# Fitting a minibinder to a strand edge and its neighbours

An exposed strand edge poses a two-part chemical problem. Its backbone offers hydrogen bonds that almost any sequence could make, so recognition also depends on fitting the surrounding side chains. On this target, a SWIM-type domain-containing protein from Nonomuraea, those surroundings mix small hydrophobic groups with polar loops and arginines.

Target sequence: MAVDVRSLACSYVRNGNVAVVSATPADDADRQAGHVIAYVHGQSRTYQVTLGRRGWSCTCEEANSCPHAAAVQLVTGHDGLARKSGESG

Starting minibinder, 84 residues: SESIDLNVRGERSRVEFERDRPPRPTLVVRIRIMRLIIRQRRDKKGRLMLEFTLQLGKARITATMSSLRLMRRSLERIIEIMNQ

The predicted pose of the binder on its target:
């Protein structure tokens, strides 16, 4: 189903399907997390979402348009756009 | 002390707490449609972590964070989403 990634992300949050195991702020930046370990519960499996030095990742393997990463971004002070740094072509 | 202003579906509340207070590991906040539990815990390295559970209706979100300001930001975002 082709649905807006932001809408899916909000739905995961609204339904209580996000669990943040650990979130720590970036240096001196208390408004958003710099390191994150979290889980998003989907219909058939649970996805692990992480933020580290290499950016956001998710075990669903769709990093550019990932609603699981977007959901975790929303609750950890990020914009929820589910994009890693860099360009889209 | 620190405070968080909550506005959940038109109900307003203010939560005040001390993040550096070692003798009380649990804070429970309840308004008519929301329950928020905040616990202070230490991780494997001994760092003080803030664990919260937010229940609104049937939804329950849990998170563990090392910063009160990050927790406040997170709670504000979650409540904003749930108010939609």
């Amino acid at each position: 189903m082709a649905v807006d990634v932001r809408s899916l992300a909000c739905s995961y949050v609204r339904n209580g399907n996000v669990a943040v195991v650990s979130a720590t702020p970036a240096d001196d930046a208390d408004r958003q997390a710099g390191h994150v370990i979290a889980y998003v519960h989907g219909q058939s499996r649970t996805y692990q979402v992480t933020l580290g030095r290499r950016g956001w990742s998710c075990t669903c393997e769709e990093a550019n348009s990932c609603p699981h990463a977007a959901a975790v971004q929303l609750v950890t002070g990020h914009d929820g756009l589910a994009r890693k740094s860099g360009e889209s072509g | 002390s620190e405070s968080i202003d909550l506005n959940v579906r038109g109900e307003r509340s203010r939560v005040e707490f001390e993040r550096d207070r070692p003798p009380r590991p649990t804070l429970v906040v309840r308004i008519r449609i929301m329950r928020l539990i905040i616990r202070q815990r230490r991780d494997k390295k001994g760092r003080l972590m803030l664990e919260f559970t937010l229940q609104l209706g049937k939804a329950r979100i849990t998170a563990t964070m090392s910063s009160l300001r990050l927790m406040r930001r997170s709670l504000e975002r979650i409540i904003e989403i749930m108010n939609q």

The structures and binding effects described here may be plausible, but all are computed, not measured.

In the starting model, binder Thr62, Thr64 and Ser66 pair their backbones with target Val20 and Ala23. The binder's helix lies alongside, running from the target loop around Arg31 to a hydrophobic patch of target Cys10, Val13, Leu74 and Val75. Each candidate makes swaps in the parent, the best design so far. Swaps always refer to the binder, and target residues are labelled as such.

## The strand edge and the neighbouring loop

Q: What does p.Ile61Met/p.Ser66Trp do at the two ends of the pairing strand?

A: Predicted affinity falls. Met61 trades isoleucine's contact with target Val13 for target Val18 and Val75. Trp66 keeps the backbone pairing and adds a hydrogen bond to target Ser22, so an extra bond does not guarantee a better design.

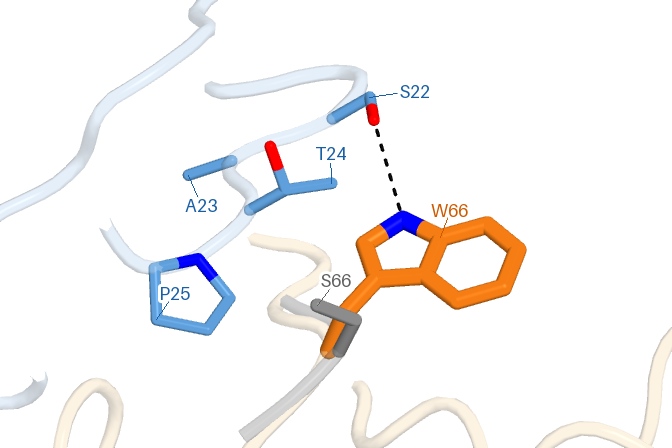
The p.Ser66Trp swap beside target Ser22 to Pro25, with the old side chain gray, the new one orange and target residues blue. These views use one predicted model apiece and draw its polar contacts as dashes; a bond that most other predictions lack is treated as absent in the text.

Q: How does p.Ala59Val/p.Leu70Phe, enlarging two hydrophobic side chains, fare?

A: It is predicted to diminish binding sharply. Position 59 shifts from target Asn15 to Arg14. Leu70 sits against target Ala23, Gln32 and Ala33, whereas phenylalanine leaves the first of these and spreads along the loops. Binder Met65 also loses target Ala23, suggesting that the added bulk disturbs the local fit.

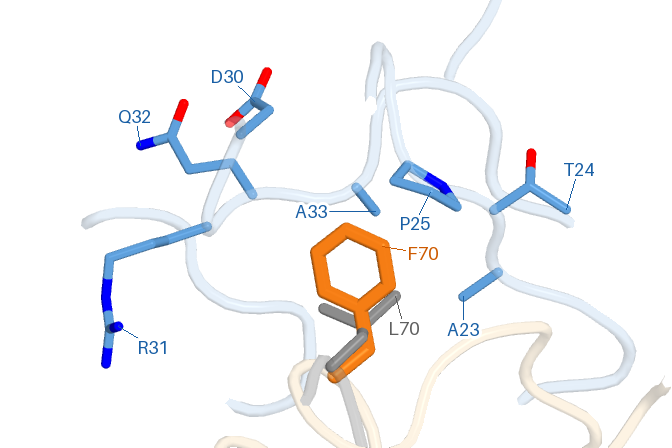
The p.Leu70Phe swap among target Ala23 to Pro25 and Asp30 to Ala33.

## The two ends of the helix

Q: What happens with p.Ile61Tyr/p.Ile81Asp?

A: Predicted affinity falls steeply, and no reliable bound arrangement emerges. Both isoleucines touch target Val13 in the parent, and Ile81 also meets target Cys10, Arg14 and Leu74. Burying a charge there is probably costly, though the tyrosine may contribute.

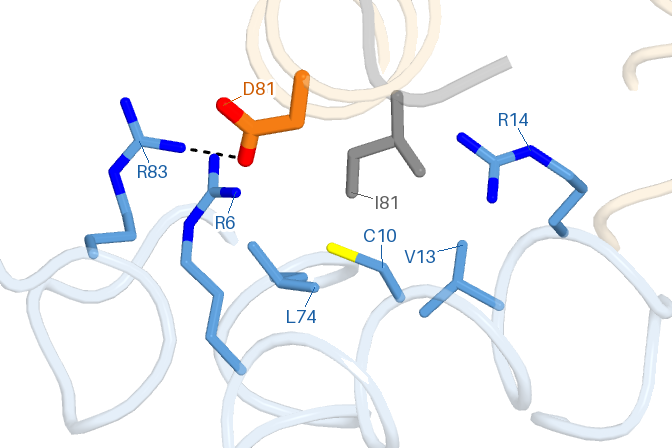
The p.Ile81Asp swap near target Cys10, Val13, Arg14 and Leu74.

Q: What about the chemically conservative p.Leu70Val/p.Arg73Lys?

A: The pair is predicted to diminish binding greatly, leaving the binder's placement uncertain. Valine may be too short to fill leucine's niche, and lysine may not reproduce the way Arg73 lies against target Arg31 and Gly77.

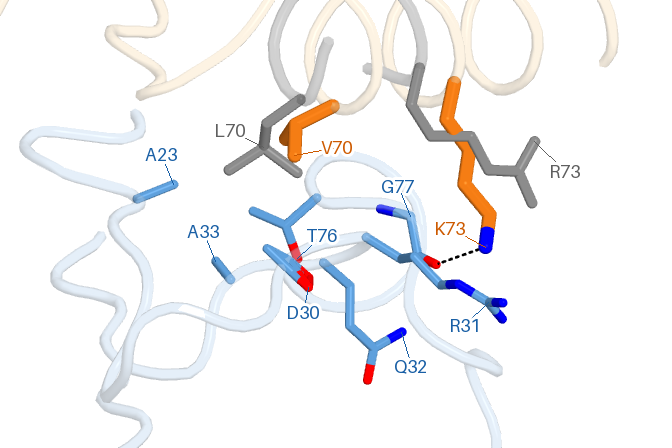
The p.Leu70Val/p.Arg73Lys swaps with target Ala23, Arg31, Gln32, Ala33 and Gly77.

Q: Where does p.Leu70Arg/p.Ile81Met lead?

A: Predicted affinity falls a long way, and the complex is too uncertain to read. Arginine brings charge to a niche lined partly by alanines, while methionine replaces a branched side chain with a flexible one. Either could be responsible.

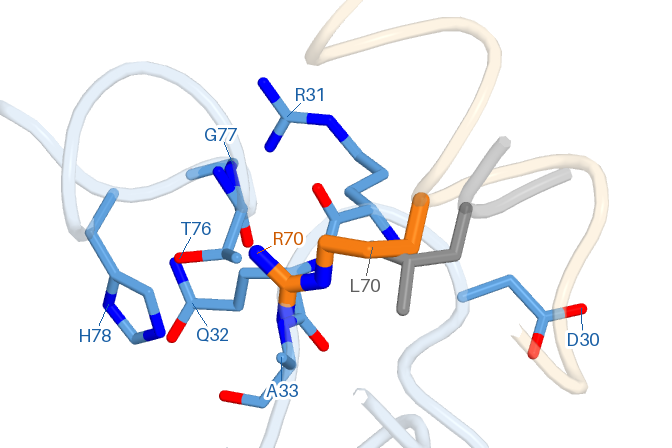
The p.Leu70Arg variant laid onto the parent's pose, near target Asp30 to Ala33 and Thr76 to His78.

Q: How does the helix take p.Arg77Val/p.Ile81Leu?

A: Predicted affinity is about unchanged, so the parent stays. Val77 still touches target Leu74 but gives up arginine's hydrogen bonds to the backbone of target Leu74 and His78. Leu81 retains target Cys10 and Val13. In this combination, hydrophobic contact appears to suffice.

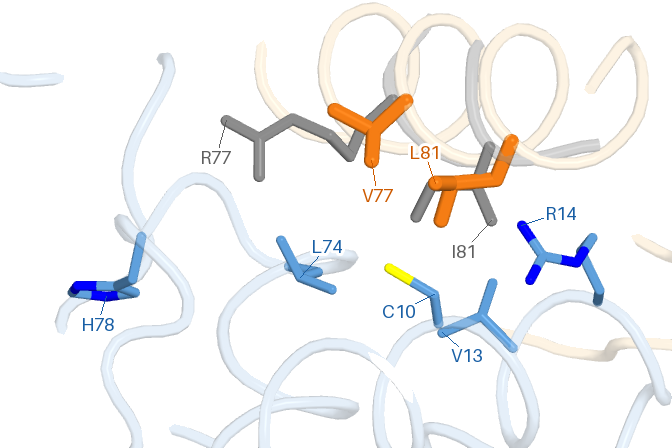
The p.Arg77Val/p.Ile81Leu swaps facing target Cys10, Val13, Arg14, Leu74 and His78.

Q: What comes of p.Ser74Trp/p.Ile81Ala, which grows one side chain and shrinks another?

A: Predicted affinity falls heavily, with no dependable placement of the binder. Tryptophan removes the hydroxyl that bonds to the backbone of target Val75, and alanine probably covers little of the patch beneath Ile81.

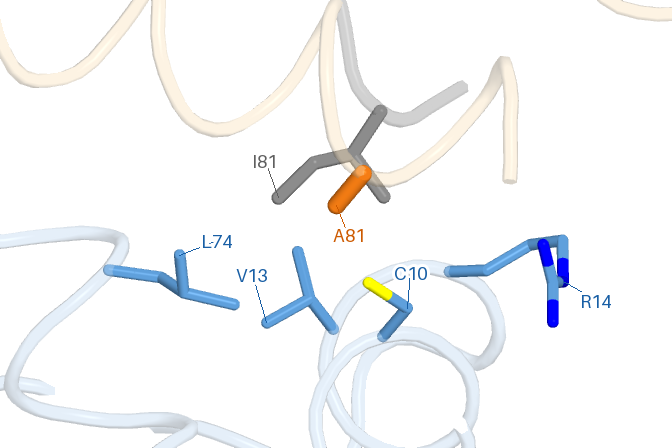
The p.Ile81Ala swap over target Cys10, Val13, Arg14 and Leu74.

## The helix face and the strand beside it

Q: What is the effect of the adjacent swaps p.Arg77His/p.Ile78Arg?

A: They are predicted to diminish binding severely, and the bound geometry is unresolved. Ile78 rests on target Val13 and Val75, which seem poor neighbours for a charge. Histidine also lacks the reach of Arg77.

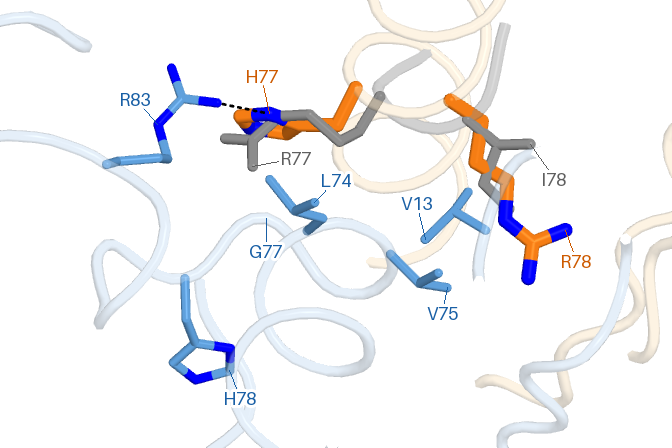
The p.Arg77His/p.Ile78Arg swaps near target Val13, Leu74, Val75 and His78.

Q: How does p.Arg69His/p.Ile78Thr compare with the parent?

A: Predicted affinity holds roughly level, and neither swap is kept. Position 69 moves from target Asp30 to a hydrogen bond with target Arg31, while the smaller Thr78 only grazes target Val13 and Val75. Close packing at 78 seems dispensable.

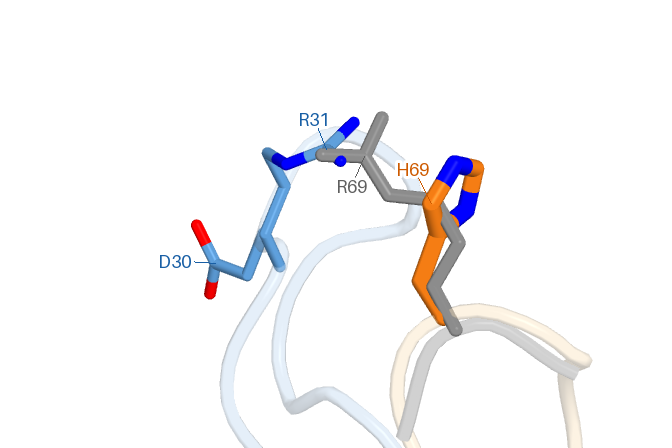
The p.Arg69His swap beside target Asp30 and Arg31.

Q: What do two tryptophans, p.Thr62Trp/p.Ile81Trp, bring?

A: Predicted affinity falls sharply. Trp62 keeps the backbone pairing with target Val20. Trp81 still meets target Cys10, Val13 and Arg14, but both it and binder Arg77 lose target Leu74, as though the large ring props the helix away.

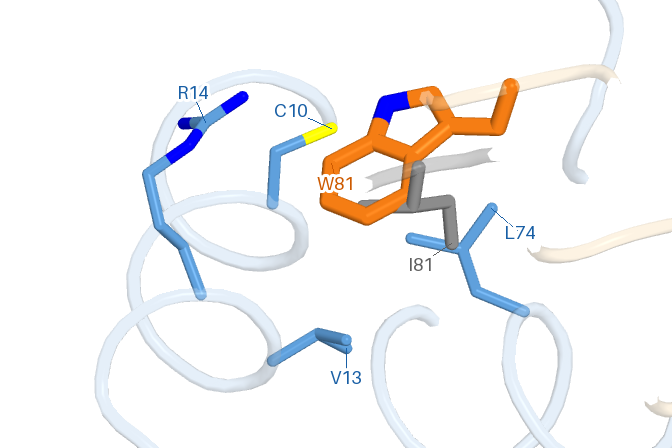
The p.Ile81Trp swap with target Cys10, Val13, Arg14 and Leu74.

Q: And p.Ile61Thr/p.Arg69Glu, which includes a charge reversal?

A: Predicted affinity hardly moves, and the parent remains. Glu69 forms a salt bridge with target Arg31, while Thr61 makes only faint contact with target Val13, Gly16 and Val18. A better charge match may be offsetting looser packing.

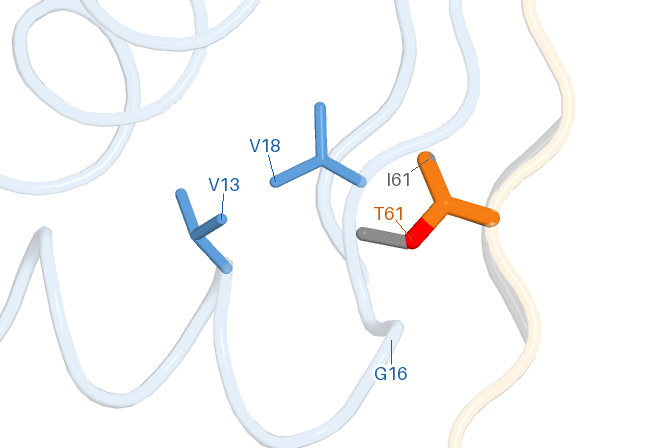
The p.Ile61Thr swap near target Val13, Gly16 and Val18.

Q: How does the strand respond to p.Arg60Lys/p.Met65Phe?

A: Predicted binding is much the same, so the swaps are set aside. Either residue at 60 merely brushes target Gly16. Phe65 keeps target Ala23 and adds target Thr76, but binder Leu70 loses target Ala23 and Ala33, perhaps an even trade.

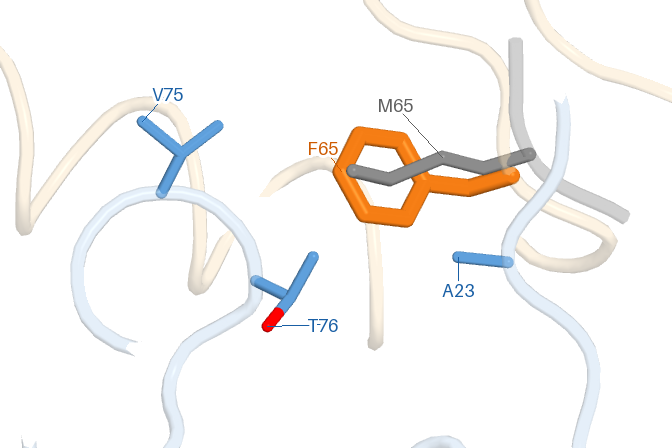
The p.Met65Phe swap among target Ala23, Val75 and Thr76.

Q: What follows from p.Ser74Val/p.Arg77His in mid-helix?

A: This candidate is predicted to diminish binding greatly. Val74 touches target Val75 but has no hydroxyl to bond with it, and His77 loses arginine's bonds to the target backbone. Those arginine bonds are expendable in the Val77 candidate, which casts suspicion on position 74 without clearing histidine.

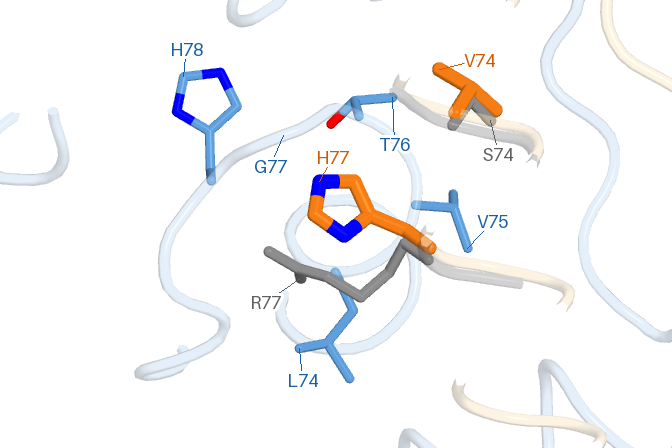
The p.Ser74Val/p.Arg77His swaps along target Leu74 to His78.

Q: What happens when two earlier swaps meet in p.Arg69Glu/p.Ile78Thr?

A: Predicted affinity rises, and this becomes the parent. Glu69 lies against target Arg31, though without a salt bridge, and Thr78 only skims target Val13 and Val75. Binder Arg73 gains a hydrogen bond to the backbone of target Gly77, while a few other contacts lapse. Less positive charge near the target arginine may help, but each swap also appears in a neutral candidate, so neither earns sole credit.

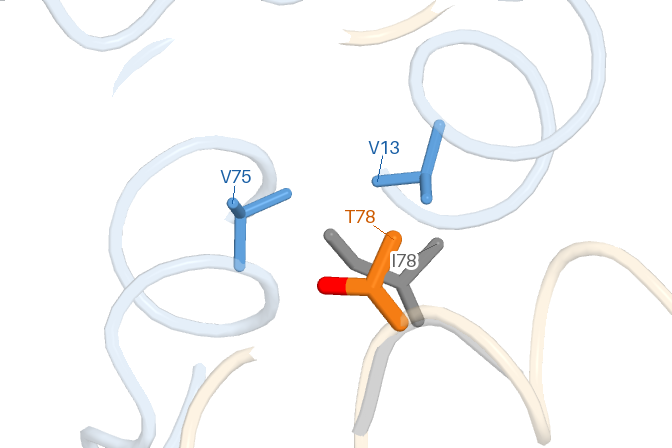
The p.Ile78Thr swap beside target Val13 and Val75.

## The scaffold behind the interface

Q: What do the loop swaps p.Pro23Val/p.Ile31Gly do to this parent?

A: They are predicted to boost binding, and both carry forward. Neither position has a lasting contact with the target before or after, so contacts do not explain the gain.

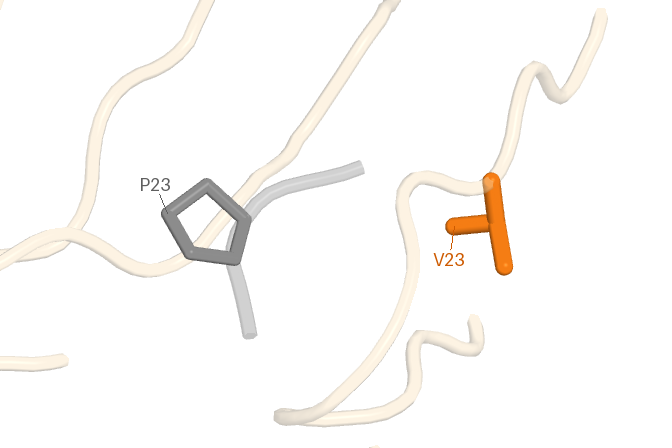
The p.Pro23Val swap, with the old binder laid onto the new pose and no target residue close enough to draw.

Q: What do the strand swaps p.Thr26Arg/p.Thr53Val do?

A: Predicted affinity stays about level, and the parent is retained. Neither the threonines nor their replacements engage the target consistently.

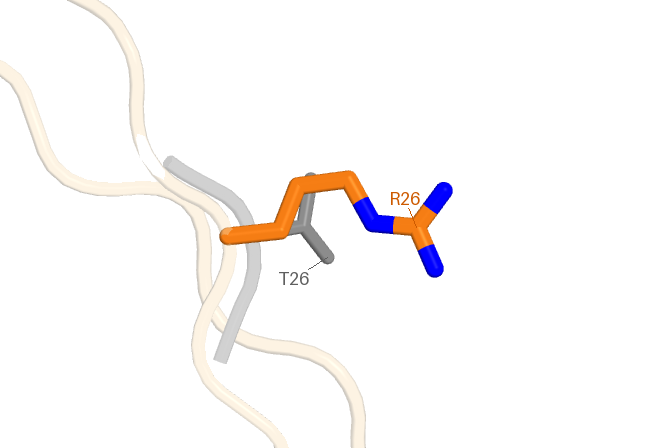
The p.Thr26Arg swap, with no target residue within drawing distance.

## The middle of the interface

Q: How does p.Arg60Asp/p.Ser74Trp turn out?

A: Predicted affinity falls steeply. Position 60 remains at the fringe, by target Gly16. Trp74 leans on target Val75 in place of serine's hydrogen bond, and binder Arg77 loses its bond to target His78. The change at 74 looks the likelier cause.

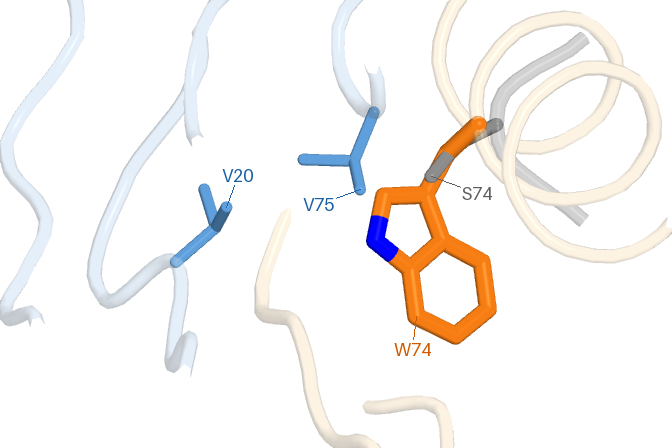
The p.Ser74Trp swap near target Val20 and Val75.

Q: What results from p.Leu70Trp/p.Ser74Trp, a helical turn apart?

A: Together they are predicted to diminish binding severely. Trp70 spreads over the loop around target Arg31, and Trp74 reaches target Val20 and Ala23. Binder Ala63 and Met65 lose those same two residues, suggesting that the rings crowd out the binder's own strand.

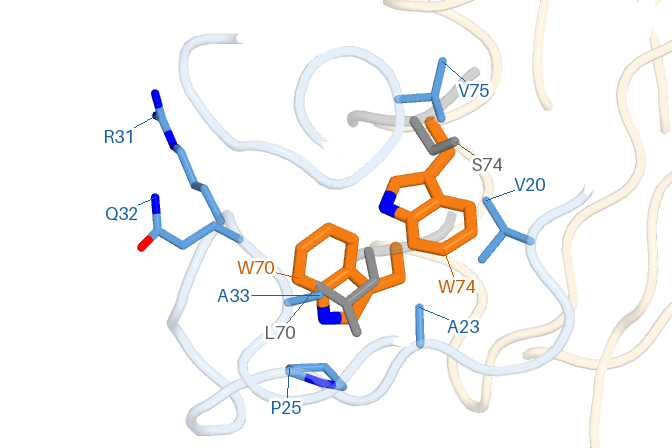
The p.Leu70Trp/p.Ser74Trp swaps among target Val20, Ala23, Pro25, Arg31 to Ala33 and Val75.

## The whole interface

The best design overall carries p.Pro23Val/p.Ile31Gly/p.Arg69Glu/p.Ile78Thr. Its predicted affinity is above the starting design's, and its interface is modelled with confidence.

Final sequence: SESIDLNVRGERSRVEFERDRPVRPTLVVRGRIMRLIIRQRRDKKGRLMLEFTLQLGKARITATMSSLELMRRSLERTIEIMNQ

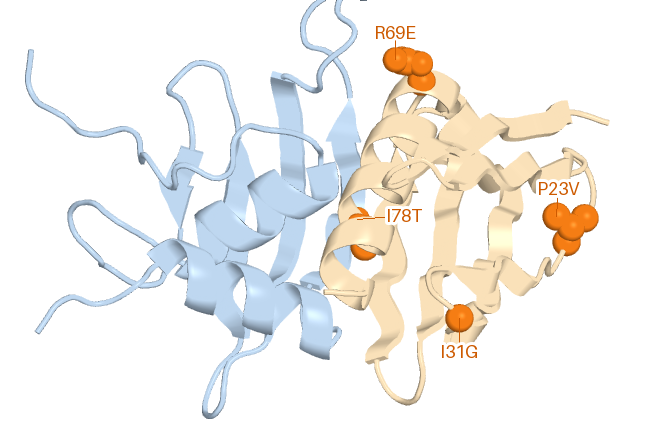
The final complex, with the target pale blue, the binder pale orange and side chains that differ from the start as orange spheres.

The predictions favor a binder that pairs its backbone at 62, 64 and 66 with target Val20 and Ala23, supported by hydrophobic side chains at 61, 63 and 65. Because swaps come in pairs throughout, preferences at single positions are inferences.

On the helix, the predictions favor leucine at 70, against target Gln32 and Ala33, and a small hydrogen-bonding serine at 74, facing the backbone of target Val75. Every candidate that alters either fares far worse. Position 81 suits a branched, medium-sized hydrophobe, isoleucine or leucine, over target Cys10 and Val13. Position 77 accepts arginine or valine, and glutamate at 69 is favored together with threonine at 78.

The changes to avoid are those that accompany large predicted losses: aromatic bulk at 70, 74 or 81, charge at 70, 78 or 81, histidine at 77, and alanine or methionine at 81. This site appears to want side chains sized so that strand and helix can both sit against it.